The target is phospholipase A2 from Anatidae.

Target sequence: MNSLLVLALLPADFPPGSSLAGGNLWDLQKMLTKVTGRNAILYYSFYGCYCGLGGRGRPKDATDRCCQLHDTCYDGLLRHGCDAKKQRYRYSWHGGSPTCHRDSWCAQLSCECDRSLGLCLRSSRRSYSKRYRLYPRYRCR

Starting antibody Fv, numbered sequentially along each chain: VH: EVQLVESGGGLVQPGGSLRLSCAASGYTFDDYMIHWVRQAPGKGLEWIGGILPDLGLTIFSPKFKGRFTISADTSKNTAYLQMNSLRAEDTAVYYCARLEDYGYLAYWGQGTLVTVSS VL: DIQMTQSPSSLSASVGDRVTITCRASSSVDDLWLHWYQQKPGKAPKLLIYSTDNLQSGVPSRFSGSRSGTDFTLTISSLQPEDFATYYCQQNDESGLRATFGQGTKVEIK

Structure prediction before any mutation:
Amino acid sequence: MNSLLVLALLPADFPPGSSLAGGNLWDLQKMLTKVTGRNAILYYSFYGCYCGLGGRGRPKDATDRCCQLHDTCYDGLLRHGCDAKKQRYRYSWHGGSPTCHRDSWCAQLSCECDRSLGLCLRSSRRSYSKRYRLYPRYRCR
Amino acid sequence: EVQLVESGGGLVQPGGSLRLSCAASGYTFDDYMIHWVRQAPGKGLEWIGGILPDLGLTIFSPKFKGRFTISADTSKNTAYLQMNSLRAEDTAVYYCARLEDYGYLAYWGQGTLVTVSS
Amino acid sequence: DIQMTQSPSSLSASVGDRVTITCRASSSVDDLWLHWYQQKPGKAPKLLIYSTDNLQSGVPSRFSGSRSGTDFTLTISSLQPEDFATYYCQQNDESGLRATFGQGTKVEIK
Repeated sequence: MNSLLVLALLPADFPPGSSLAGGNLWDLQKMLTKVTGRNAILYYSFYGCYCGLGGRGRPKDATDRCCQLHDTCYDGLLRHGCDAKKQRYRYSWHGGSPTCHRDSWCAQLSCECDRSLGLCLRSSRRSYSKRYRLYPRYRCR
Repeated sequence: EVQLVESGGGLVQPGGSLRLSCAASGYTFDDYMIHWVRQAPGKGLEWIGGILPDLGLTIFSPKFKGRFTISADTSKNTAYLQMNSLRAEDTAVYYCARLEDYGYLAYWGQGTLVTVSS
Repeated sequence: DIQMTQSPSSLSASVGDRVTITCRASSSVDDLWLHWYQQKPGKAPKLLIYSTDNLQSGVPSRFSGSRSGTDFTLTISSLQPEDFATYYCQQNDESGLRATFGQGTKVEIK
């Protein structure tokens, strides 16, 4: 059951040039992979209660809490008319950290949400648990 | 010391089948995808597909979907390439390689030769 | 579909020459997802550069990578006898999981 769900959500859903209505999810994937040193789709797309799809309930650990904060960051932007899931942005890579470029208000803040997630996930890498890598969402109350 | 070793290559007639093995050691097998890449004599490299053993997740180049399948046995740290309905153009050296997190292939096996001859 | 055009398909050069090989992507692709390999006859490919310009451990500093627009470039600043080989670029899709190779560039002794 879980394997069929993963197959439906992962490789078949990411063809080249796909317009996921927002190129920002690809910007997020690339930034997180650079910052954490792990392929973000493989390690964070279904992690715990908050990483990947939106979530609820108690976050499972520090990694999951990073994703919860990121969901809150995106929700705040959306309330002010900025859909961070669709917003493209630019950043530079210096000294192992991203630096968001000045741009439109929505682009700059979307980048800052993603930057904060990446740094949070990197600092929490020691406590990353494989038992949460493909976590059943029904256990998140 | 990451090592990958292919085996199972050989001579097969057109229409035949063959299963290649990729035995992995020196790392946590479940954590990385194994990719299969082939190279026909005098030709370039061609990606076939891969598997993430932890999730059982397989992906394929559209060219090979349907005739080839990929599997893994985590108890043996081994990935497999099952090739069916083989044709002369499938004659190649077949490599397995570990996909790194940034999408490159740093660790390759030595390759195993498959010859499809009528 | 992401397609790559690697050029030239072959070249002749002398020891000490500066050699430049180009991989052009059919669409915009992130620096993270373009990599370079060297292959000698009868051997598996060897990674040289990952993510456009990161030199793999143990690879000589005469190898470098760069990008201009959709063109990714591998440069050998001063060709050595051991550098006569075939070179491939490899690209990933946006997920970083799927791979596509360029058709290769053979570097031969002039």

All structures and effects described here come from comparing computed models of the complex, and none has been measured.

The variant bearing heavy Y32L + Y102F is predicted to outperform the starting design. In CDR-H3, Tyr102 lies against target Thr33, Lys34 and Gly37. The pose shifts in the variant, and Phe102 rests on Thr36 and Gly37, forming a backbone-to-backbone hydrogen bond with the latter. Light Trp33 also gains contact with that glycine. In CDR-H1, Tyr32 has no stable contact, while Leu32 just grazes target Arg38, Tyr43 and Arg125. A ring without a hydroxyl may settle more easily against this stretch of the target, but the two substitutions arrive together and neither can take the credit alone. Both are carried forward in the current lead.

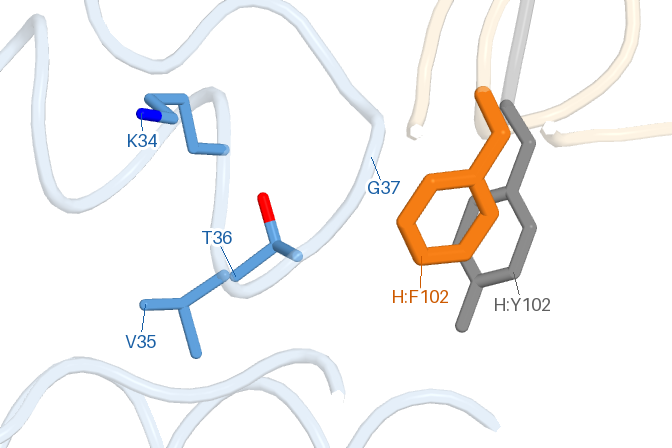
Heavy Y102F beside target Lys34, Val35, Thr36 and Gly37, with the old side chain in gray, the new one in orange and target residues in blue. Each close-up shows one of several predicted models, with close polar atoms joined by dashes; only those that persist from model to model count as bonds in the text.

After heavy L55Y + light R98K, the predicted affinity is about the same as that of the current lead. Heavy Leu55, in CDR-H2, contacts target Leu134. Tyrosine keeps that contact, reaches Val6, Leu42 and Arg133, and hydrogen-bonds to Arg133 and the Leu42 backbone. Heavy Asp54 also packs against Arg133, while light Trp33 loses Gly37. Light position 98, in CDR-L3, makes no lasting contact as either arginine or lysine. The richer set of contacts brings no net gain, and the pair is not kept.

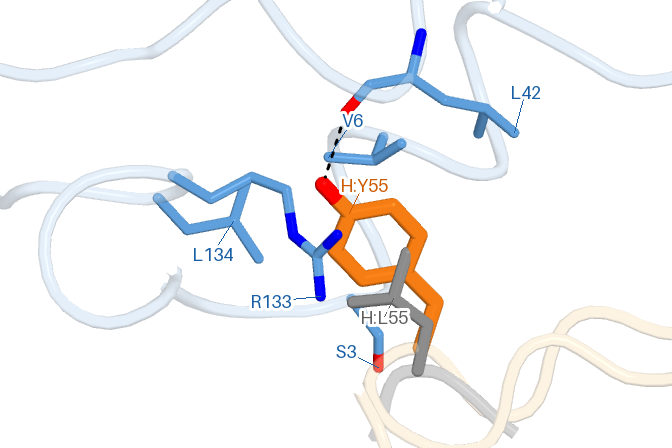
Heavy L55Y with target Val6, Leu42, Arg133 and Leu134.

Once light L32Y is in the sequence, affinity is expected to be much lower. In the current lead, this CDR-L1 leucine sits against target Lys34 and Trp93. Tyrosine touches both and extends to Gly96, hydrogen-bonding to its backbone, but the pose shifts and light Trp33 comes away from Gly37. The ring may be too bulky to fit without displacing its neighbors.

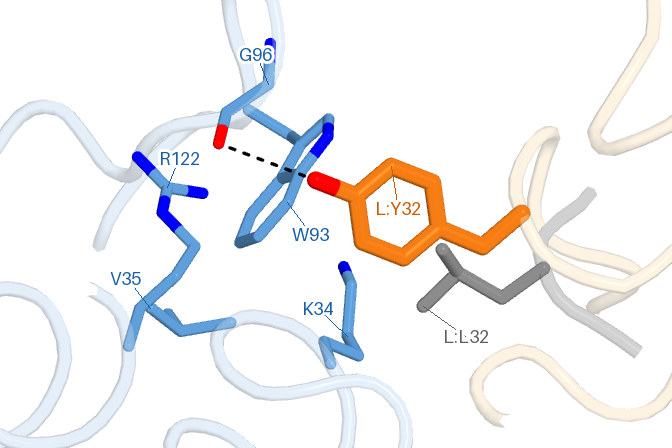
Light L32Y with target Lys34, Trp93 and Gly96.

Where light L32F is made, modelled affinity falls sharply. Phenylalanine contacts target Lys34 and Trp93 as leucine does, and light Trp33 again loses Gly37. Since this ring has no hydroxyl, the likely problem with both substitutions is aromatic size or shape. The current lead keeps Leu32.

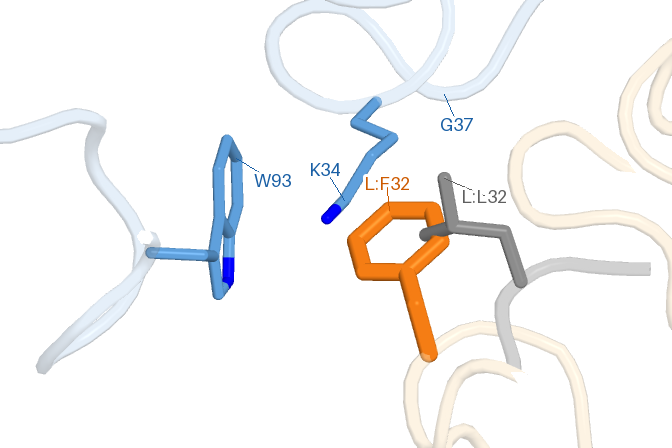
Light L32F with target Lys34, Gly37 and Trp93.

The variant bearing light S27V performs like the current lead in the predictions. Neither serine nor valine at this CDR-L1 position engages the target consistently, so the added hydrophobic surface apparently has nothing to bury itself against. Serine stays.

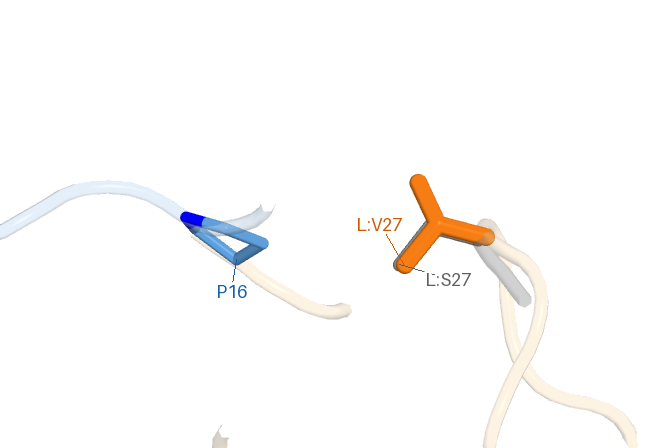
Light S27V with target Pro16.

After heavy D54F, the computed affinity is lower. Asp54, in CDR-H2, forms a salt bridge with target Arg133. Phenylalanine lies against that arginine and Tyr43 but cannot pair with the charge. Heavy Asp31 picks up a salt bridge to Arg133, and light Trp33 loses Gly37. Aromatic packing seems a poor exchange for a carboxylate here, and Asp54 is retained.

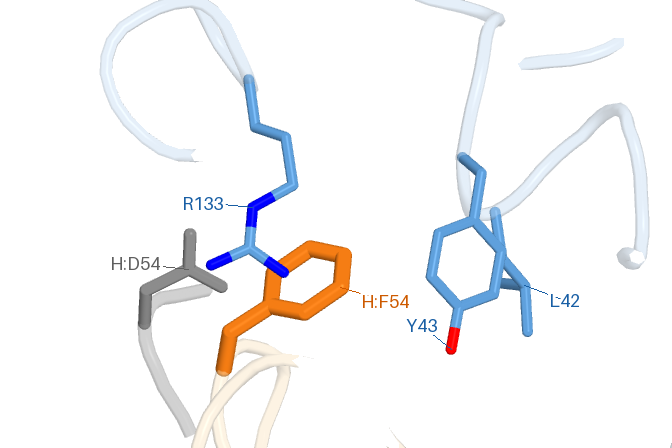
Heavy D54F with target Leu42, Tyr43 and Arg133.

With light D30M in the sequence, affinity is predicted to drop. The CDR-L1 aspartate makes a salt bridge with target Lys34, whereas methionine leans on Lys30, and the pose changes. Heavy Asp101 gives up its salt bridges to Arg38 and Arg125 and gains a hydrogen bond to the Asn39 backbone. Heavy Phe102 trades Thr36 for Thr33, and heavy Asp31 gains a salt bridge to Lys130. The light-chain charge may therefore help hold an orientation on which CDR-H3 also depends. The substitution is dropped.

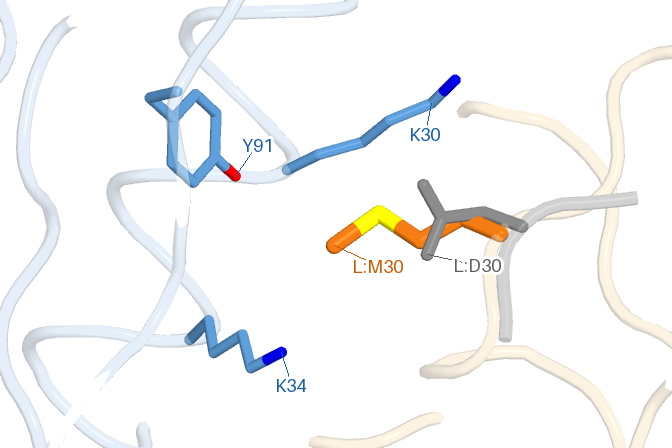
Light D30M with target Lys30, Lys34 and Tyr91.

Where light V29M is made, predicted affinity is essentially preserved. This CDR-L1 position has no persistent target contact with either side chain, which probably explains why the extra length makes little difference. The current lead is unchanged.

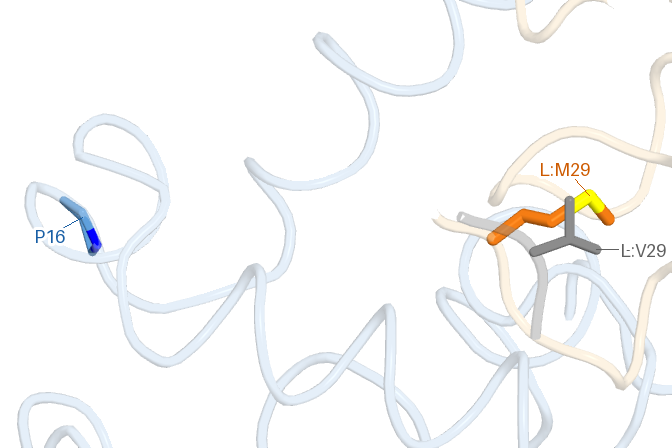
Light V29M with target Pro16.

The variant bearing light L32V is predicted to outperform the current lead. Leucine touches target Lys34 and Trp93, while the shorter valine touches only Trp93 in this model. No new contact accounts for the gain. Taken with the tyrosine and phenylalanine results, it suggests a tight space that a compact aliphatic side chain fills with less strain. Val32 joins the current lead.

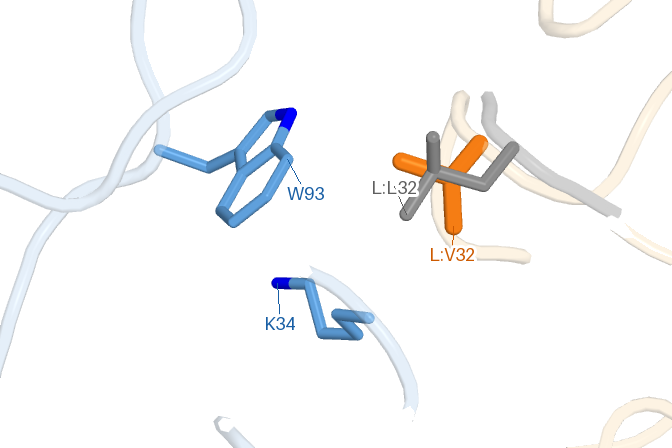
Light L32V with target Lys34 and Trp93.

After heavy M33F, the modelled affinity is higher. Met33, in CDR-H1, only brushes target Tyr43, whereas phenylalanine packs against Leu42. Nearby, heavy Asp31 gains a salt bridge to Arg38. The rigid ring plausibly covers the hydrophobic leucine better than a flexible methionine does, and may help position the loop. Phe33 is carried forward.

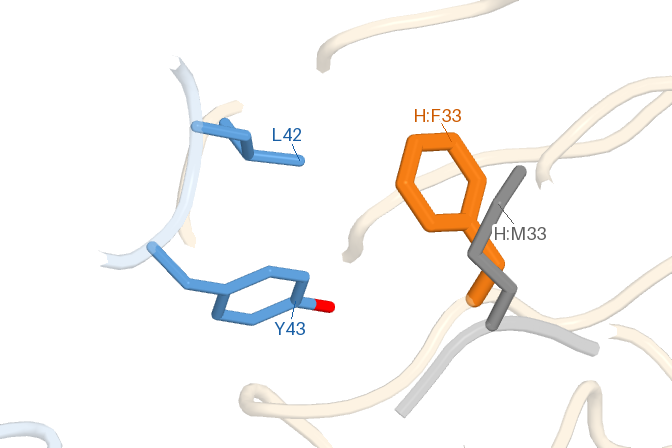
Heavy M33F with target Leu42 and Tyr43.

Once heavy D101E + light S95I are in the sequence, affinity is expected to be far lower. In CDR-H3, Glu101 packs and forms salt bridges with target Arg38 and Arg125, just as Asp101 does. In CDR-L3, Ile95 keeps the backbone hydrogen bond that Ser95 makes to target Asn39. The contacts do not explain the loss. The longer acid or the bulkier isoleucine could introduce strain, but their effects cannot be separated, and neither is kept.

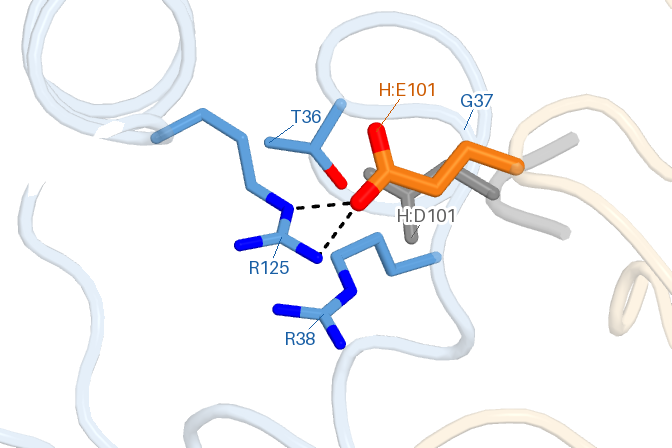
Heavy D101E with target Thr36, Gly37, Arg38 and Arg125.

Where heavy L55I + D101Q are made, computed affinity drops steeply. Leu55 lightly touches target Leu42, Arg133 and Leu134, and isoleucine grazes only the last. Neutral Gln101 loses the salt bridges to Arg38 and Arg125, instead packing on Arg38 and Tyr43 and hydrogen-bonding to Tyr43 and the Asn39 backbone. As the pose shifts, heavy Asp31 loses its bonds to Arg38 and Tyr43, and heavy Phe102 exchanges Val35 for Thr33. Light Asp30 gains contact with Lys30, and light Asp31 pairs with Lys34. Lost charge pairing at the arginines is a plausible cause, though the isoleucine may contribute. The current lead stands.

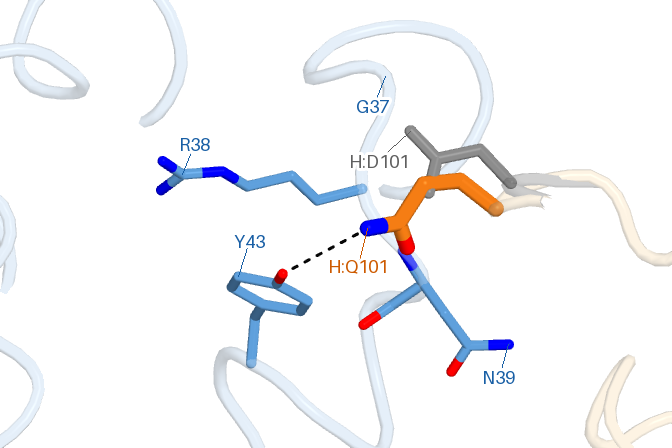
Heavy D101Q with target Gly37, Arg38, Asn39 and Tyr43.

The variant bearing heavy D31N + L32V is predicted to underperform the current lead by a wide margin. Asn31 preserves the aspartate's backbone hydrogen bond to target Tyr43 and its packing on Lys130, but loses the salt bridges to Arg38 and Arg133. Next to it in CDR-H1, Val32 retains only a glancing contact with Tyr43, where leucine also reaches Arg38 and Arg125. The missing charge is the likelier explanation, although it is not tested alone. Both substitutions are set aside.

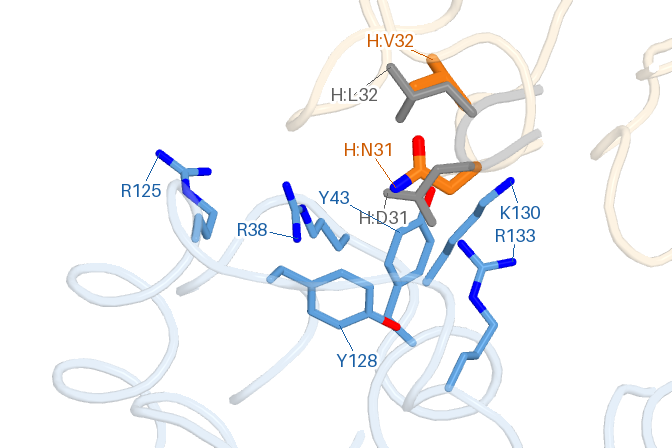
Heavy D31N + L32V with target Arg38, Tyr43, Arg125, Lys130 and Arg133.

After light V32Y, the predicted affinity is much lower. Valine in the current lead contacts both target Lys34 and Trp93. Tyrosine does too and adds a hydrogen bond to Trp93, but heavy Phe102 loses Val35. As with the earlier rings at this position, crowding appears to outweigh any added interaction, and valine stays.

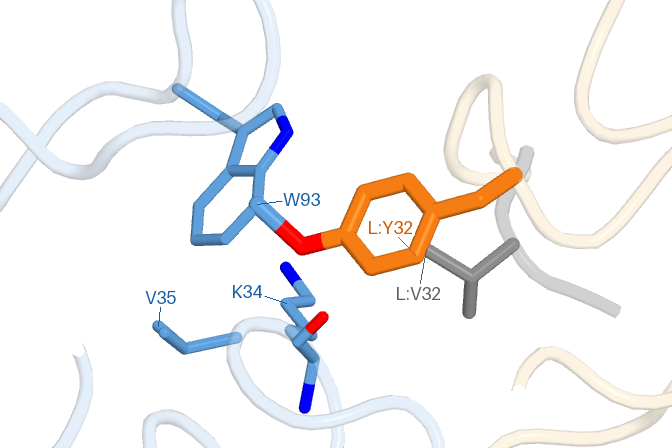
Light V32Y with target Lys34, Val35 and Trp93.

The best design overall carries heavy Y32L + M33F + Y102F and light L32V. It has a confidently modelled interface and is predicted to bind far better than the starting design.

Its sequence is: VH: EVQLVESGGGLVQPGGSLRLSCAASGYTFDDLFIHWVRQAPGKGLEWIGGILPDLGLTIFSPKFKGRFTISADTSKNTAYLQMNSLRAEDTAVYYCARLEDFGYLAYWGQGTLVTVSS VL: DIQMTQSPSSLSASVGDRVTITCRASSSVDDVWLHWYQQKPGKAPKLLIYSTDNLQSGVPSRFSGSRSGTDFTLTISSLQPEDFATYYCQQNDESGLRATFGQGTKVEIK

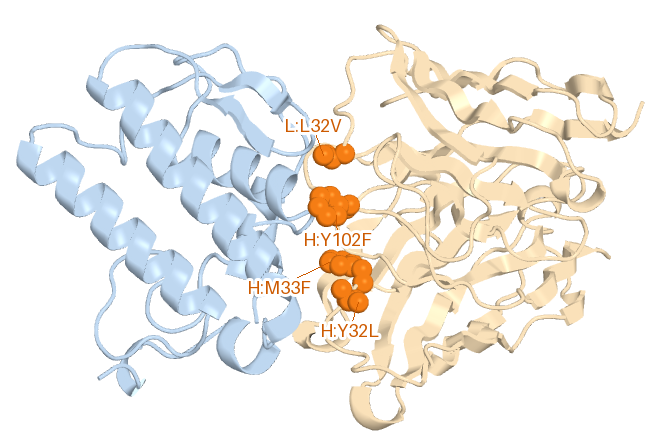
The whole final complex, with the target in pale blue, the binder in pale orange and the side chains that differ from the start as orange spheres.

The predictions favor a binder that meets this target's basic residues with aspartates. Heavy Asp31 pairs with target Arg38 and Arg133, heavy Asp54 with Arg133, heavy Asp101 with Arg38 and Arg125, and light Asp30 with Lys34. Every variant that replaces one of these fares worse, although only heavy 54 and light 30 are changed in isolation. Heavy Asp30 adds a salt bridge to Lys130 that no variant probes.

Among these charges, the models favor hydrophobic side chains sized to their sites. Heavy Phe33 joins heavy Leu52 on target Leu42. Heavy Phe102, introduced together with heavy Leu32, lies along target Val35 to Gly37, with light Trp33 against Thr33 and Gly37. Light Ser95 and Leu97 meet target Asn39. Light position 32, facing Lys34 and Trp93, does best with a small aliphatic residue such as valine, while light 27 and 29 offer no gain with the substitutions tried. The changes to avoid are an aromatic ring at light 32 and the exchange of a salt-bridging aspartate for an uncharged side chain, even when the replacement makes new contacts.